Mutating an antibody Fv against an Aquirhabdus Hpt domain-containing protein

Target sequence, possibly one domain of the protein: MSISNNAQINELQSLLGKDGFQGFLSSYLNDSQSYMKTIQSAYEQNDNALGLTAVHSLKGEIANIGATELGTLCQKLEIEFKAGQLKNSDVIIQAIQDELQKVNSSLRELL

Starting Fv: VH: QVQLQQSGPELVRPGASVKMSCKASGYTISSYEMHWVKQRPGQALEWIGMINEVFGFITLNQKFRGKATLNVDKSSNTAYMQLSSLTSEDSAVYYCARGLLGLIYWGQGTTLTVSS VL: DIQMTQSPASLSASVGETVTITCRASENIRNKLTWYQQKQGKSPQLLVYNANNRAEGVPSRFSGSGSGTQFSLKINSLQPEDFGGYFCQHGVNSPITFGGGTKLEVK

Folding the sequences together gives this model.
């Protein structure tokens, strides 16, 4: 089952109706990209507090759409920012970016 | 239809512990976040924390660290919250609520009275 | 932690009047504000999410607005069933915090 037709997405469509779901999806697509940019900037600036806040917020958005693999990746990155030990963060950030692009491309087709 | 059925009222003494339940029907409890919220009369609602088995983590409000413990039993489709070292400040109605776009489905609440 | 300041704490109005309840966030929360209605002795019910989107089944006389740090819930042409409690919630990060609530009472 694709991300665009999973249980979370179907429940959101039912809960919000057509216009409400369009509004939610537009907000999600914009905000998830903004958090992703903040995560990259926080990593580049070695700002663990900013990175932690941004990845935590991105996890919240992802939970609403049921993107389990993306959520798992965000959890791994959150642990690294929290510990201040960014040993694998560049690889994890790239994986998040790649998966987010796939997820968001699928969801954009619902606009 | 999604329903959250909470355990009945509790009357306990200071210093004791209590464990409350929140049984879900109409969905698989481990597939969504389960949140817990405290409401005292005349005060703002307080978020206690949430458990998310999909991502494998628990997040607690710092105020409730050491006070609240959250668990889910997948076999009974039931969430649990334990409150320890009870004081009169813990007397409140406690809600479970399932997350999706905020807290959409709420249980009916469990009233806890801590009698000195 | 993000602080939510809600006003007024209580409000008296008559059926047919229009009322507005406000929430202020201590920092920018974008549009991540949720409004709930709570009748006395009952669990909260979702009204508005992401500042201005009504949940399915919520009457159009309810409208939310705002972004950043200032948010409002407007109820046009009050009906008898609209009296009760209202509160806001931010959904940006943990901990989730709530406004102090507004008790809407019939005049």
């Amino acid at each position: 089952m694709s991300i665009s037709n999973n249980a979370q997405i179907n429940e959101l469509q039912s809960l919000l109706g057509k216009d409400g779901f369009q509004g939610f999806l537009s907000s999600y697509l914009n905000d998830s990209q903004s958090y992703m940019k903040t995560i990259q900037s926080a990593y580049e600036q070695n700002d663990n507090a900013l990175g932690l806040t941004a990845v935590h917020s991105l996890k919240g958005e992802i939970a609403n759409i049921g993107a389990t693999e993306l959520g798992t990746l965000c959890q791994k990155l959150e642990i690294e920012f929290k510990a201040g030990q960014l040993k694998n963060s560049d690889v994890i950030i790239q994986a998040i970016q790649d998966e987010l692009q796939k997820v968001n491309s699928s969801l954009r087709e619902l606009l | 239809q999604v329903q959250l059925q909470q355990s009945g009222p509790e009357l306990v003494r200071p210093g004791a512990s209590v464990k409350m339940s929140c049984k879900a029907s109409g969905y698989t409890i481990s597939s969504y976040e389960m949140h817990w919220v405290k409401q005292r009369p005349g005060q703002a609602l307080e978020w206690i924390g949430m458990i998310n088995e999909v991502f494998g983590f628990i997040t607690l409000n710092q105020k409730f660290r050491g006070k609240a413990t959250l668990n889910v039993d997948k076999s009974s489709n039931t969430a649990y919250m334990q409150l320890s070292s009870l004081t009169s400040e813990d007397s409140a109605v406690y809600y479970c609520a399932r997350g999706l776009l905020g807290l959409i489905y709420w249980g009916q609440g469990t009233t806890l009275t801590v009698s000195s | 932690d993000i602080q939510m300041t809600q006003s007024p704490a209580s409000l008296s109005a008559s059926v047919g009047e229009t009322v507005t309840i406000t929430c202020r966030a201590s920092e920018n929360i974008r549009n991540k504000l949720t409004w709930y209605q709570q009748k006395q002795g009952k669990s909260p019910q979702l009204l508005v999410y992401n500042a201005n989107n009504r949940a399915e089944g919520v009457p159009s006389r309810f409208s939310g607005s705002g972004s950043g740090t200032q948010f409002s819930l407007k109820i046009n042409s009050l009906q008898p069933e609209d009296f009760g409690g209202y509160f806001c919630q931010h959904g940006v990060n943990s901990p989730i915090t709530f406004g102090g609530g507004t008790k809407l009472e019939v005049k």

The site is largely helical. Target residues Leu12, Leu15, Leu16 and Phe24 form a hydrophobic patch under CDR-H3, bordered by Gln8, Glu11 and Asn64. CDR-H2 lies against Thr68, Gly71 and Gln75, while CDR-L1 meets a polar surface around Ser27, Asp31 and Glu61. Antibody residues are marked VH or VL and numbered sequentially along each chain; unmarked residues are the target's. All structures and binding effects here come from computation, not measurement.

The first candidate changes VH Glu33 to Leu, at a CDR-H1 position that grazes Ala63. Computationally, it binds far less favorably than the starting design and has no reliable pose. So light a contact does not explain this, though the carboxylate may help organize the neighboring loops. The starting design stays.

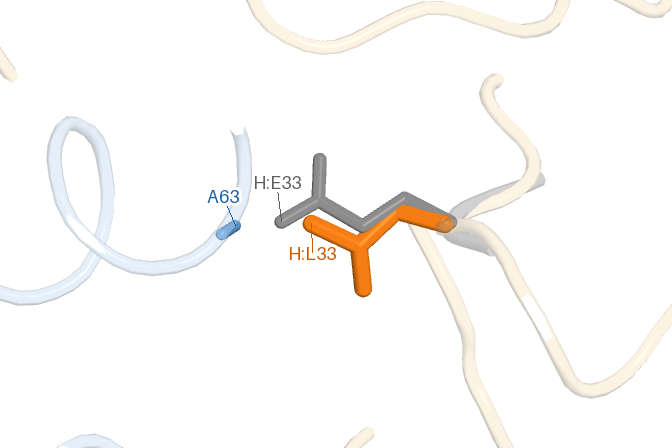
VH Glu33 to Leu near Ala63, with the variant laid onto the earlier pose, the old side chain in gray, the new one in orange and target residues in blue. Only one of the repeated predictions is pictured each time, with dashes for its possible hydrogen bonds; the text follows the consensus of the predictions, so the two can differ.

Next is VH Asn52 to His, in CDR-H2, where the asparagine has no steady target contact. Against the starting design, the mutation raises predicted affinity. The histidine only brushes Ala63, but VH Glu33 now packs on that residue and VH Phe55 on Ile62. Hydrogen bonds from VH Tyr32 and VH Tyr105 to Glu11, and from VL Arg30 to Ser34, drop away. The ring may help seat its neighbors on the helix. This becomes the best design so far.

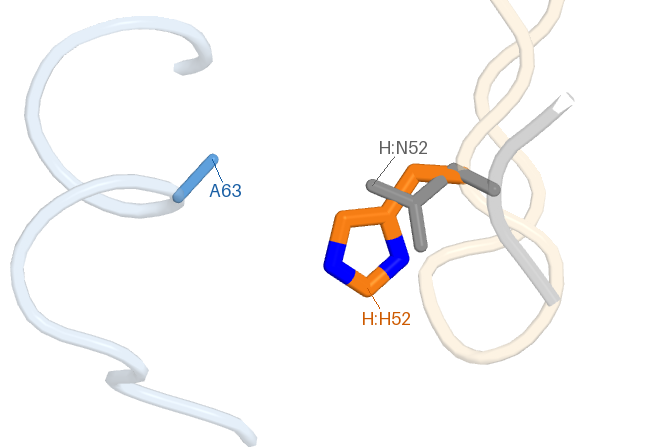
VH Asn52 to His, beside Ala63.

VH Phe57 to Trp is paired with VH Leu100 to Phe. The phenylalanine packs on Lys59 and Gln75, and the leucine on Gln8, Glu11, Leu12 and Asn64. The pair has essentially no effect on predicted binding. VH Trp57 adds Ala63 and Gly71, and VH Phe100 adds Leu15, but VH Phe55 loses Ile62 and Ala63. The larger rings seem to redistribute packing without improving it, and neither is kept.

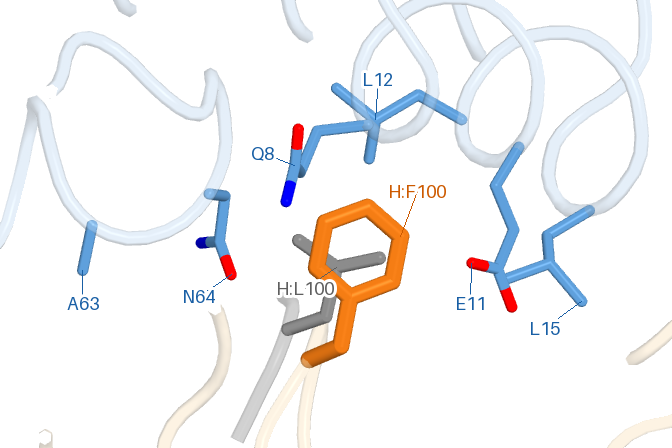
VH Leu100 to Phe, among Gln8, Glu11, Leu12, Leu15, Ala63 and Asn64.

Another candidate combines VH Gly56 to Tyr, VH Arg98 to Trp and VH Tyr105 to His. The glycine skims Gln75, the arginine forms a salt bridge with Glu11, and the tyrosine lightly touches Glu11. By prediction, this is probably a worse binder than the best design so far. The pose shifts: VH Trp98 packs on Leu15, the other new residues find no steady partner, and VH Thr28 hydrogen-bonds to Glu11. Losing the salt bridge is a plausible cause, though it is not isolated. The set is dropped.

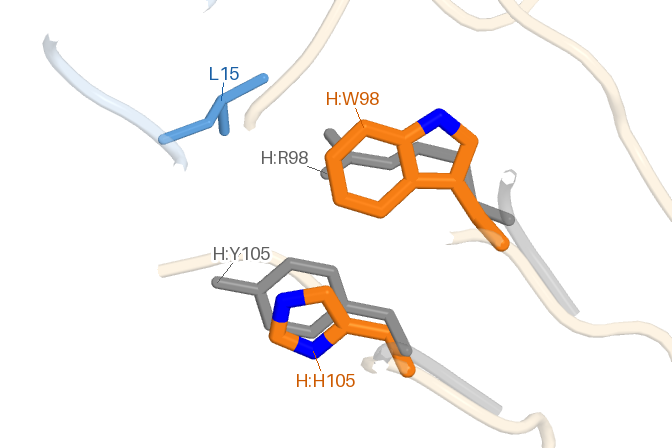
VH Arg98 to Trp and VH Tyr105 to His near Leu15, with the old binder laid onto the new pose.

VH Leu101 to Asn comes with VL Val92 to Ala. The leucine packs on Leu12, Leu16 and Phe24 and makes a backbone hydrogen bond to Asn64; the valine grazes Tyr35 and Ser57. In the model, this candidate binds less favorably than the best design so far. VH Asn101 keeps Phe24 and the backbone bond but loses the target leucines, and VL Ala92 has no steady contact. A polar amide likely covers the hydrophobic patch poorly, although either mutation could contribute. Both are discarded.

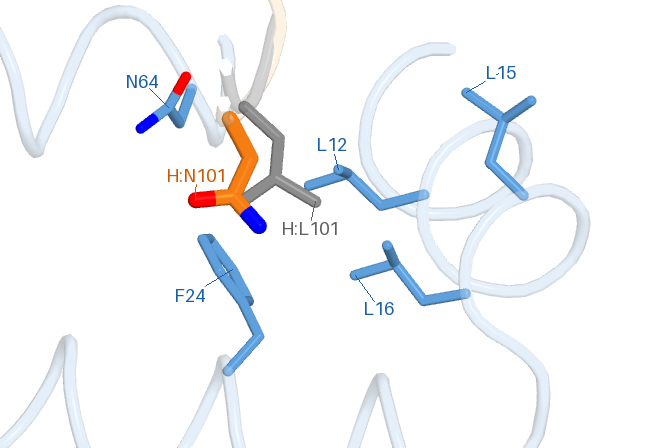
VH Leu101 to Asn, with Leu12, Leu15, Leu16, Phe24 and Asn64.

VH Leu101 to Tyr alone replaces the same leucine on Leu12, Leu16 and Phe24. Relative to the best design so far, it sharply lowers predicted affinity. The tyrosine packs only on Phe24, and the backbone bond to Asn64 is gone. Farther off, VH Phe55 loses Ile62 and VH Phe57 loses Gln75. With the surrounding loops as they are, the ring apparently cannot settle into the patch. The leucine stays.

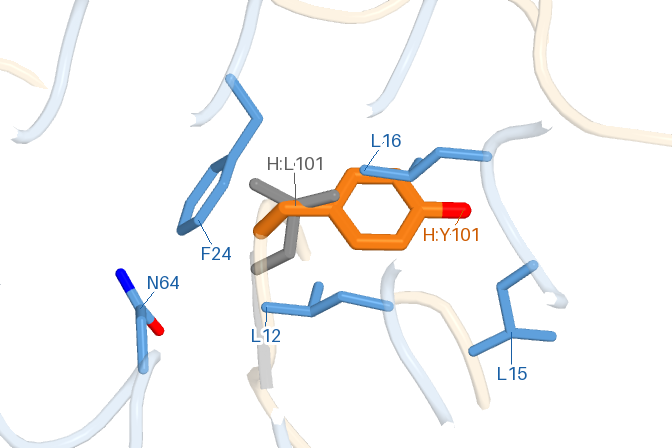
VH Leu101 to Tyr, with Leu12, Leu15, Leu16, Phe24 and Asn64.

The next mutations are VH Phe57 to Tyr and VL Lys32 to Pro. The phenylalanine rests on Lys59 and Gln75, while the lysine forms salt bridges with Asp31 and Glu61. Together the mutations weaken predicted binding. VH Tyr57 retains only Lys59, VL Pro32 has no steady contact, and VL Asn31 loses its hydrogen bond to Ser27. Proline removes a positive charge facing acidic residues and may distort CDR-L1, making it the likelier but unproven cause. Neither is carried forward.

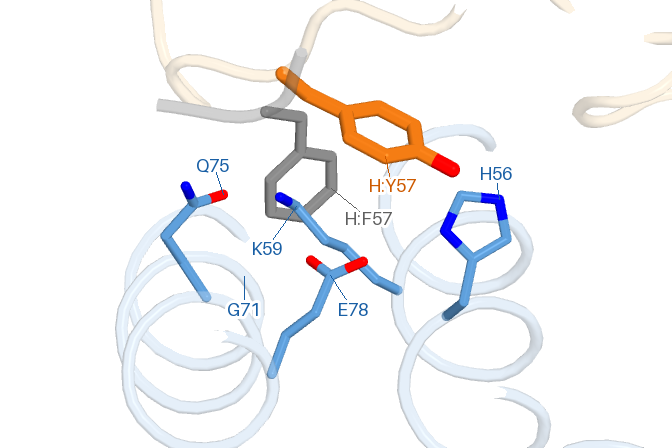
VH Phe57 to Tyr, near His56, Lys59, Gly71, Gln75 and Glu78.

VH Val54 to Thr is combined with VL Ile96 to Trp. The valine just reaches Thr68, and the isoleucine, in CDR-L3, has no steady target contact. The prediction is that this is probably a better binder than the best design so far. VH Thr54 still only grazes Thr68, and VL Trp96 stays off the target. Elsewhere, VH Tyr32 regains its hydrogen bond to Glu11, and VL Arg30 bonds to Ser34 and packs on Tyr35. The mutated residues' own contacts do not explain the gain, which may come through loop positioning. Both are kept.

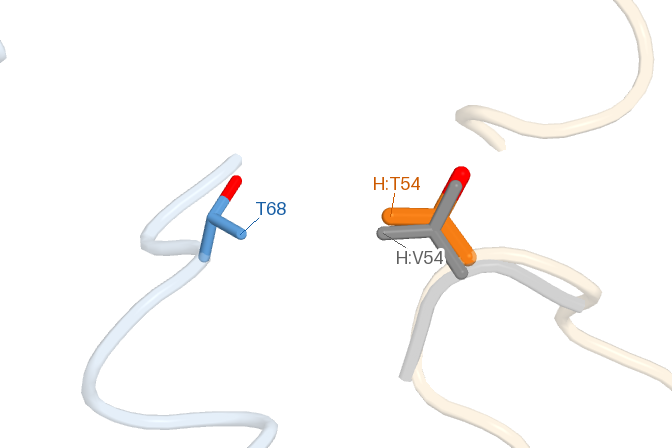
VH Val54 to Thr, beside Thr68.

The following candidate carries VH Glu33 to Trp, VH Leu101 to Phe and VL Arg30 to Ile. The glutamate packs on Ala63, the leucine covers the hydrophobic patch, and the arginine pairs with Asp31 while contacting Ser34 and Tyr35. Computationally, it binds much less favorably than the best design so far, with no dependable pose. Each mutation is suspect: VH Glu33 has already resisted replacement, a ring at VH 101 may fit poorly in this loop, and isoleucine cannot form a salt bridge. All are dropped.

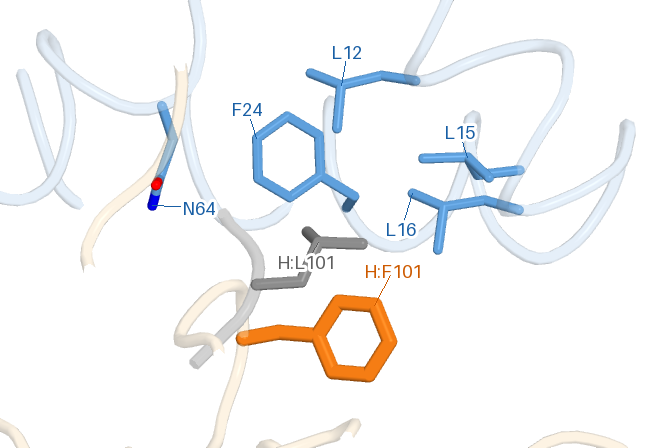
VH Leu101 to Phe, with Leu12, Leu15, Leu16, Phe24 and Asn64.

VH Phe57 to Met, VH Leu101 to Tyr and VH Gly102 to Leu are made together. The phenylalanine packs on Lys59, Gly71 and Gln75, the leucine on Leu12, Leu16 and Phe24, and the glycine has no steady contact. With the best design so far as the baseline, the combination raises predicted affinity. VH Tyr101 now packs on Leu16 and Phe24 and holds the backbone bond to Asn64, while VH Leu102 brushes Leu16. VH Met57 keeps only Lys59, but VH Phe55 gains a backbone hydrogen bond to that lysine, and VL Lys32 bonds to Ser27.

The tyrosine that fared badly alone thus seems to depend on context. Replacing the adjacent glycine may reshape CDR-H3 to accommodate it, though the methionine or mutations kept in the meantime could also matter. All three are carried forward.

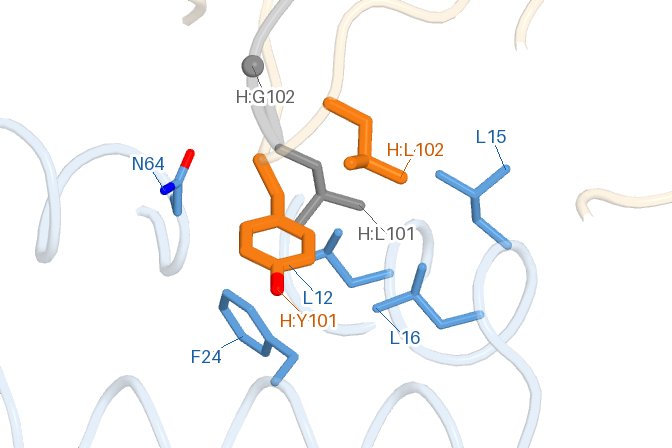
VH Leu101 to Tyr and VH Gly102 to Leu, with Leu12, Leu15, Leu16, Phe24 and Asn64.

Within CDR-H3, the next candidate changes VH Tyr101 to Asp, VH Leu102 to Val and VH Ile104 to Ser. The tyrosine packs on Leu16 and Phe24, the leucine grazes Leu16, and the isoleucine rests on Leu15. The set greatly weakens predicted binding. VH Asp101 keeps Phe24 and the Asn64 backbone bond but loses Leu16; VH Val102 skims Leu15, and VH Ser104 still packs there. Smaller side chains and a charge on the hydrophobic patch probably account for the loss. None is kept.

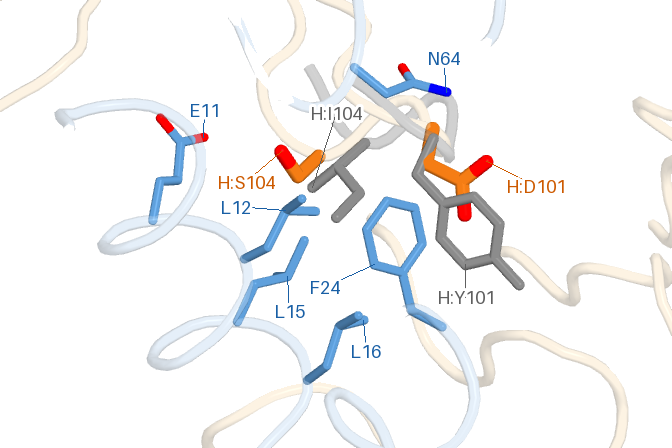
VH Tyr101 to Asp and VH Ile104 to Ser, with Glu11, Leu12, Leu15, Leu16, Phe24 and Asn64.

VH Tyr32 to Gln is paired with VH Tyr105 to Arg. The first tyrosine packs on Gln8, and the second lightly touches Glu11. The model marks this as probably a far worse binder than the best design so far, and gives it no trustworthy pose. An arginine near Glu11 looks attractive, but these rings may support the loops in ways their modest target contacts do not reveal. Both tyrosines stay.

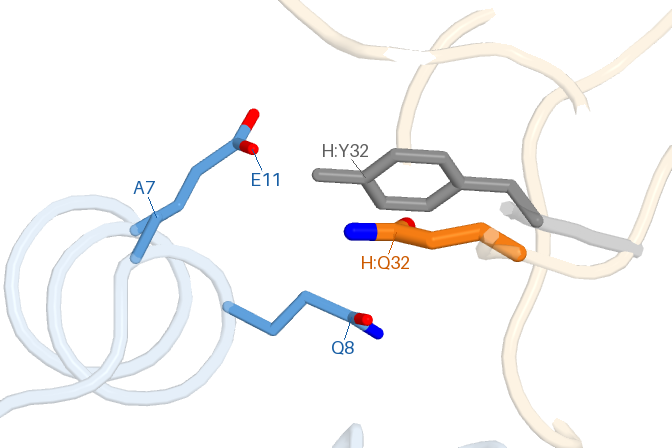
VH Tyr32 to Gln, near Ala7, Gln8 and Glu11.

VH Glu33 to Trp is then tried with VL Lys32 to Gln. The glutamate skims Gly60 and Ala63, and the lysine hydrogen-bonds to Ser27. Computationally, this candidate binds far less favorably than the best design so far, and its pose is unreliable. Every replacement of VH Glu33 has ended this way, suggesting that larger or nonpolar groups do not suit that spot, although the lost lysine may contribute. The pair is discarded.

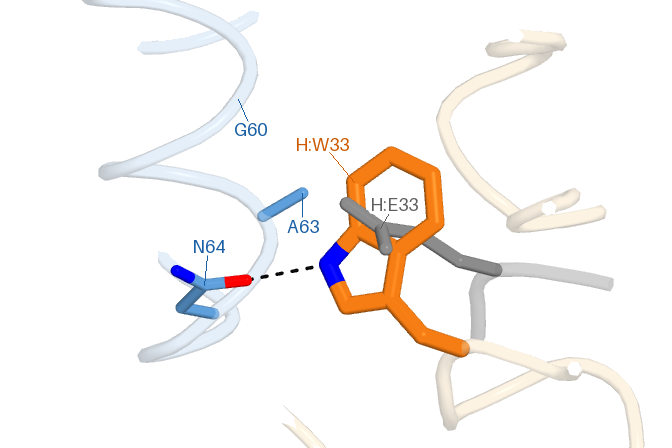
VH Glu33 to Trp, near Gly60, Ala63 and Asn64.

Another candidate has VH Ser31 to Asp and VH Gly56 to Asp. The serine makes a backbone hydrogen bond to Gln8, and the glycine grazes Lys59 and Gln75. Against the best design so far, predicted affinity stays around baseline. VH Asp31 preserves the backbone bond, and VH Asp56 hydrogen-bonds to Gln75. That new bond may only repay the cost of displacing water. Neither mutation is adopted.

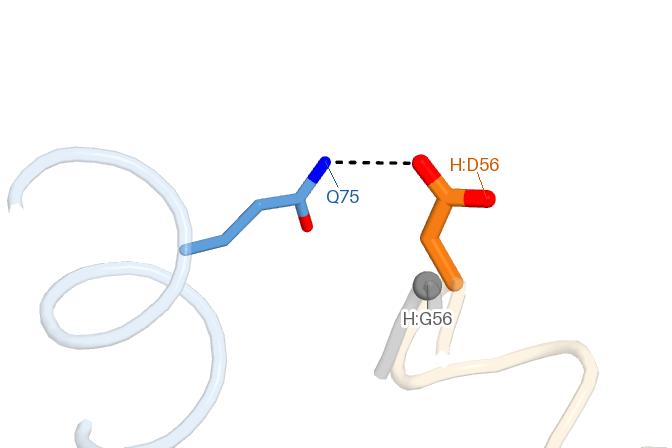
VH Gly56 to Asp, beside Gln75.

VH Ser31 to Asp is next combined with VH Ile104 to Ala, replacing the residues that bond to Gln8 and pack on Leu15, respectively. This has no appreciable effect on predicted binding. VH Asp31 now only brushes Gln8, while VH Ala104 still packs on Leu15. A methyl group seems sufficient at this edge of the patch. The best design so far is unchanged.

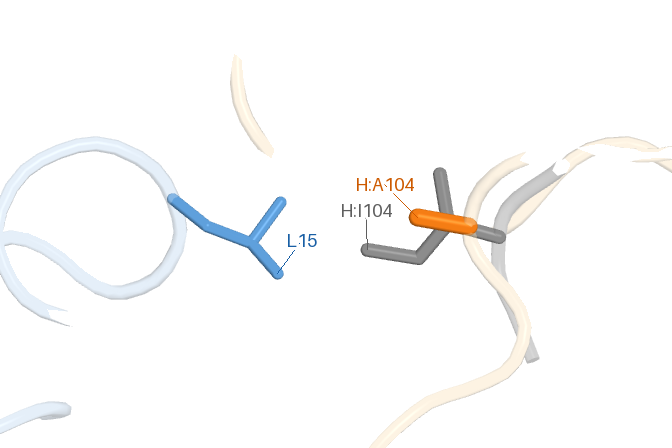
VH Ile104 to Ala, beside Leu15.

VH Ser31 to Asp is also paired with VL Arg54 to Leu. The serine's backbone bonds to Gln8, and the arginine, in CDR-L2, has no steady target contact. By prediction, this is probably a neutral change. VH Asp31 touches Gln8 lightly and VL Leu54 stays off the target, so both positions appear peripheral. Neither mutation is kept.

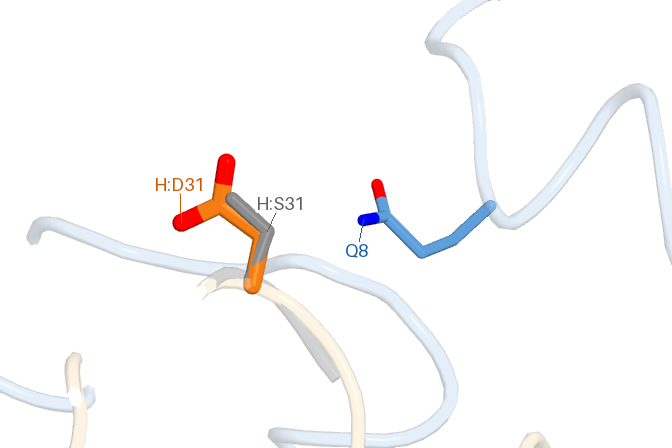
VH Ser31 to Asp, beside Gln8.

The best design overall carries VH Asn52 to His, VH Val54 to Thr, VH Phe57 to Met, VH Leu101 to Tyr, VH Gly102 to Leu and VL Ile96 to Trp. It is predicted to bind far better than the start, with a confidently modelled interface.

Final Fv: VH: QVQLQQSGPELVRPGASVKMSCKASGYTISSYEMHWVKQRPGQALEWIGMIHETFGMITLNQKFRGKATLNVDKSSNTAYMQLSSLTSEDSAVYYCARGLYLLIYWGQGTTLTVSS VL: DIQMTQSPASLSASVGETVTITCRASENIRNKLTWYQQKQGKSPQLLVYNANNRAEGVPSRFSGSGSGTQFSLKINSLQPEDFGGYFCQHGVNSPWTFGGGTKLEVK

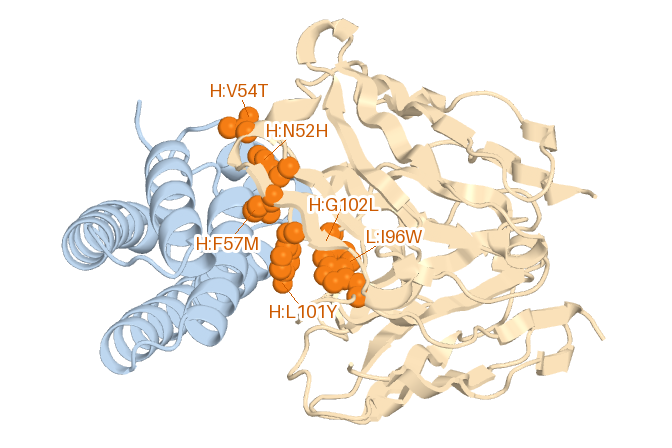
The whole final complex, with the target in pale blue, the binder in pale orange and side chains that differ from the start as orange spheres.

The predictions favor hydrophobic CDR-H3 side chains over the target's leucines and Phe24: leucine at VH 100, and at VH 101 either leucine or, in the final context with VH Leu102, tyrosine, its backbone bonded to Asn64. VH 104 appears to need only a small contact with Leu15. In CDR-H2, they favor VH His52, an aromatic VH Phe55 across Ile62, Ala63, Thr68 and Gly71, and a nonpolar VH 57 against Lys59. Around the edges, they favor VH Tyr32 on Gln8 and basic side chains at VH Arg98, VL Arg30 and VL Lys32, facing Glu11, Asp31 and Ser27 respectively.

They argue against replacing VH Glu33 with a hydrophobic residue and against adding tyrosine at VH 101 without supporting changes. Less certainly, since these mutations came in groups, they discourage small polar residues at VH 101, removing those basic side chains, and replacing VH Tyr32 and VH Tyr105 together.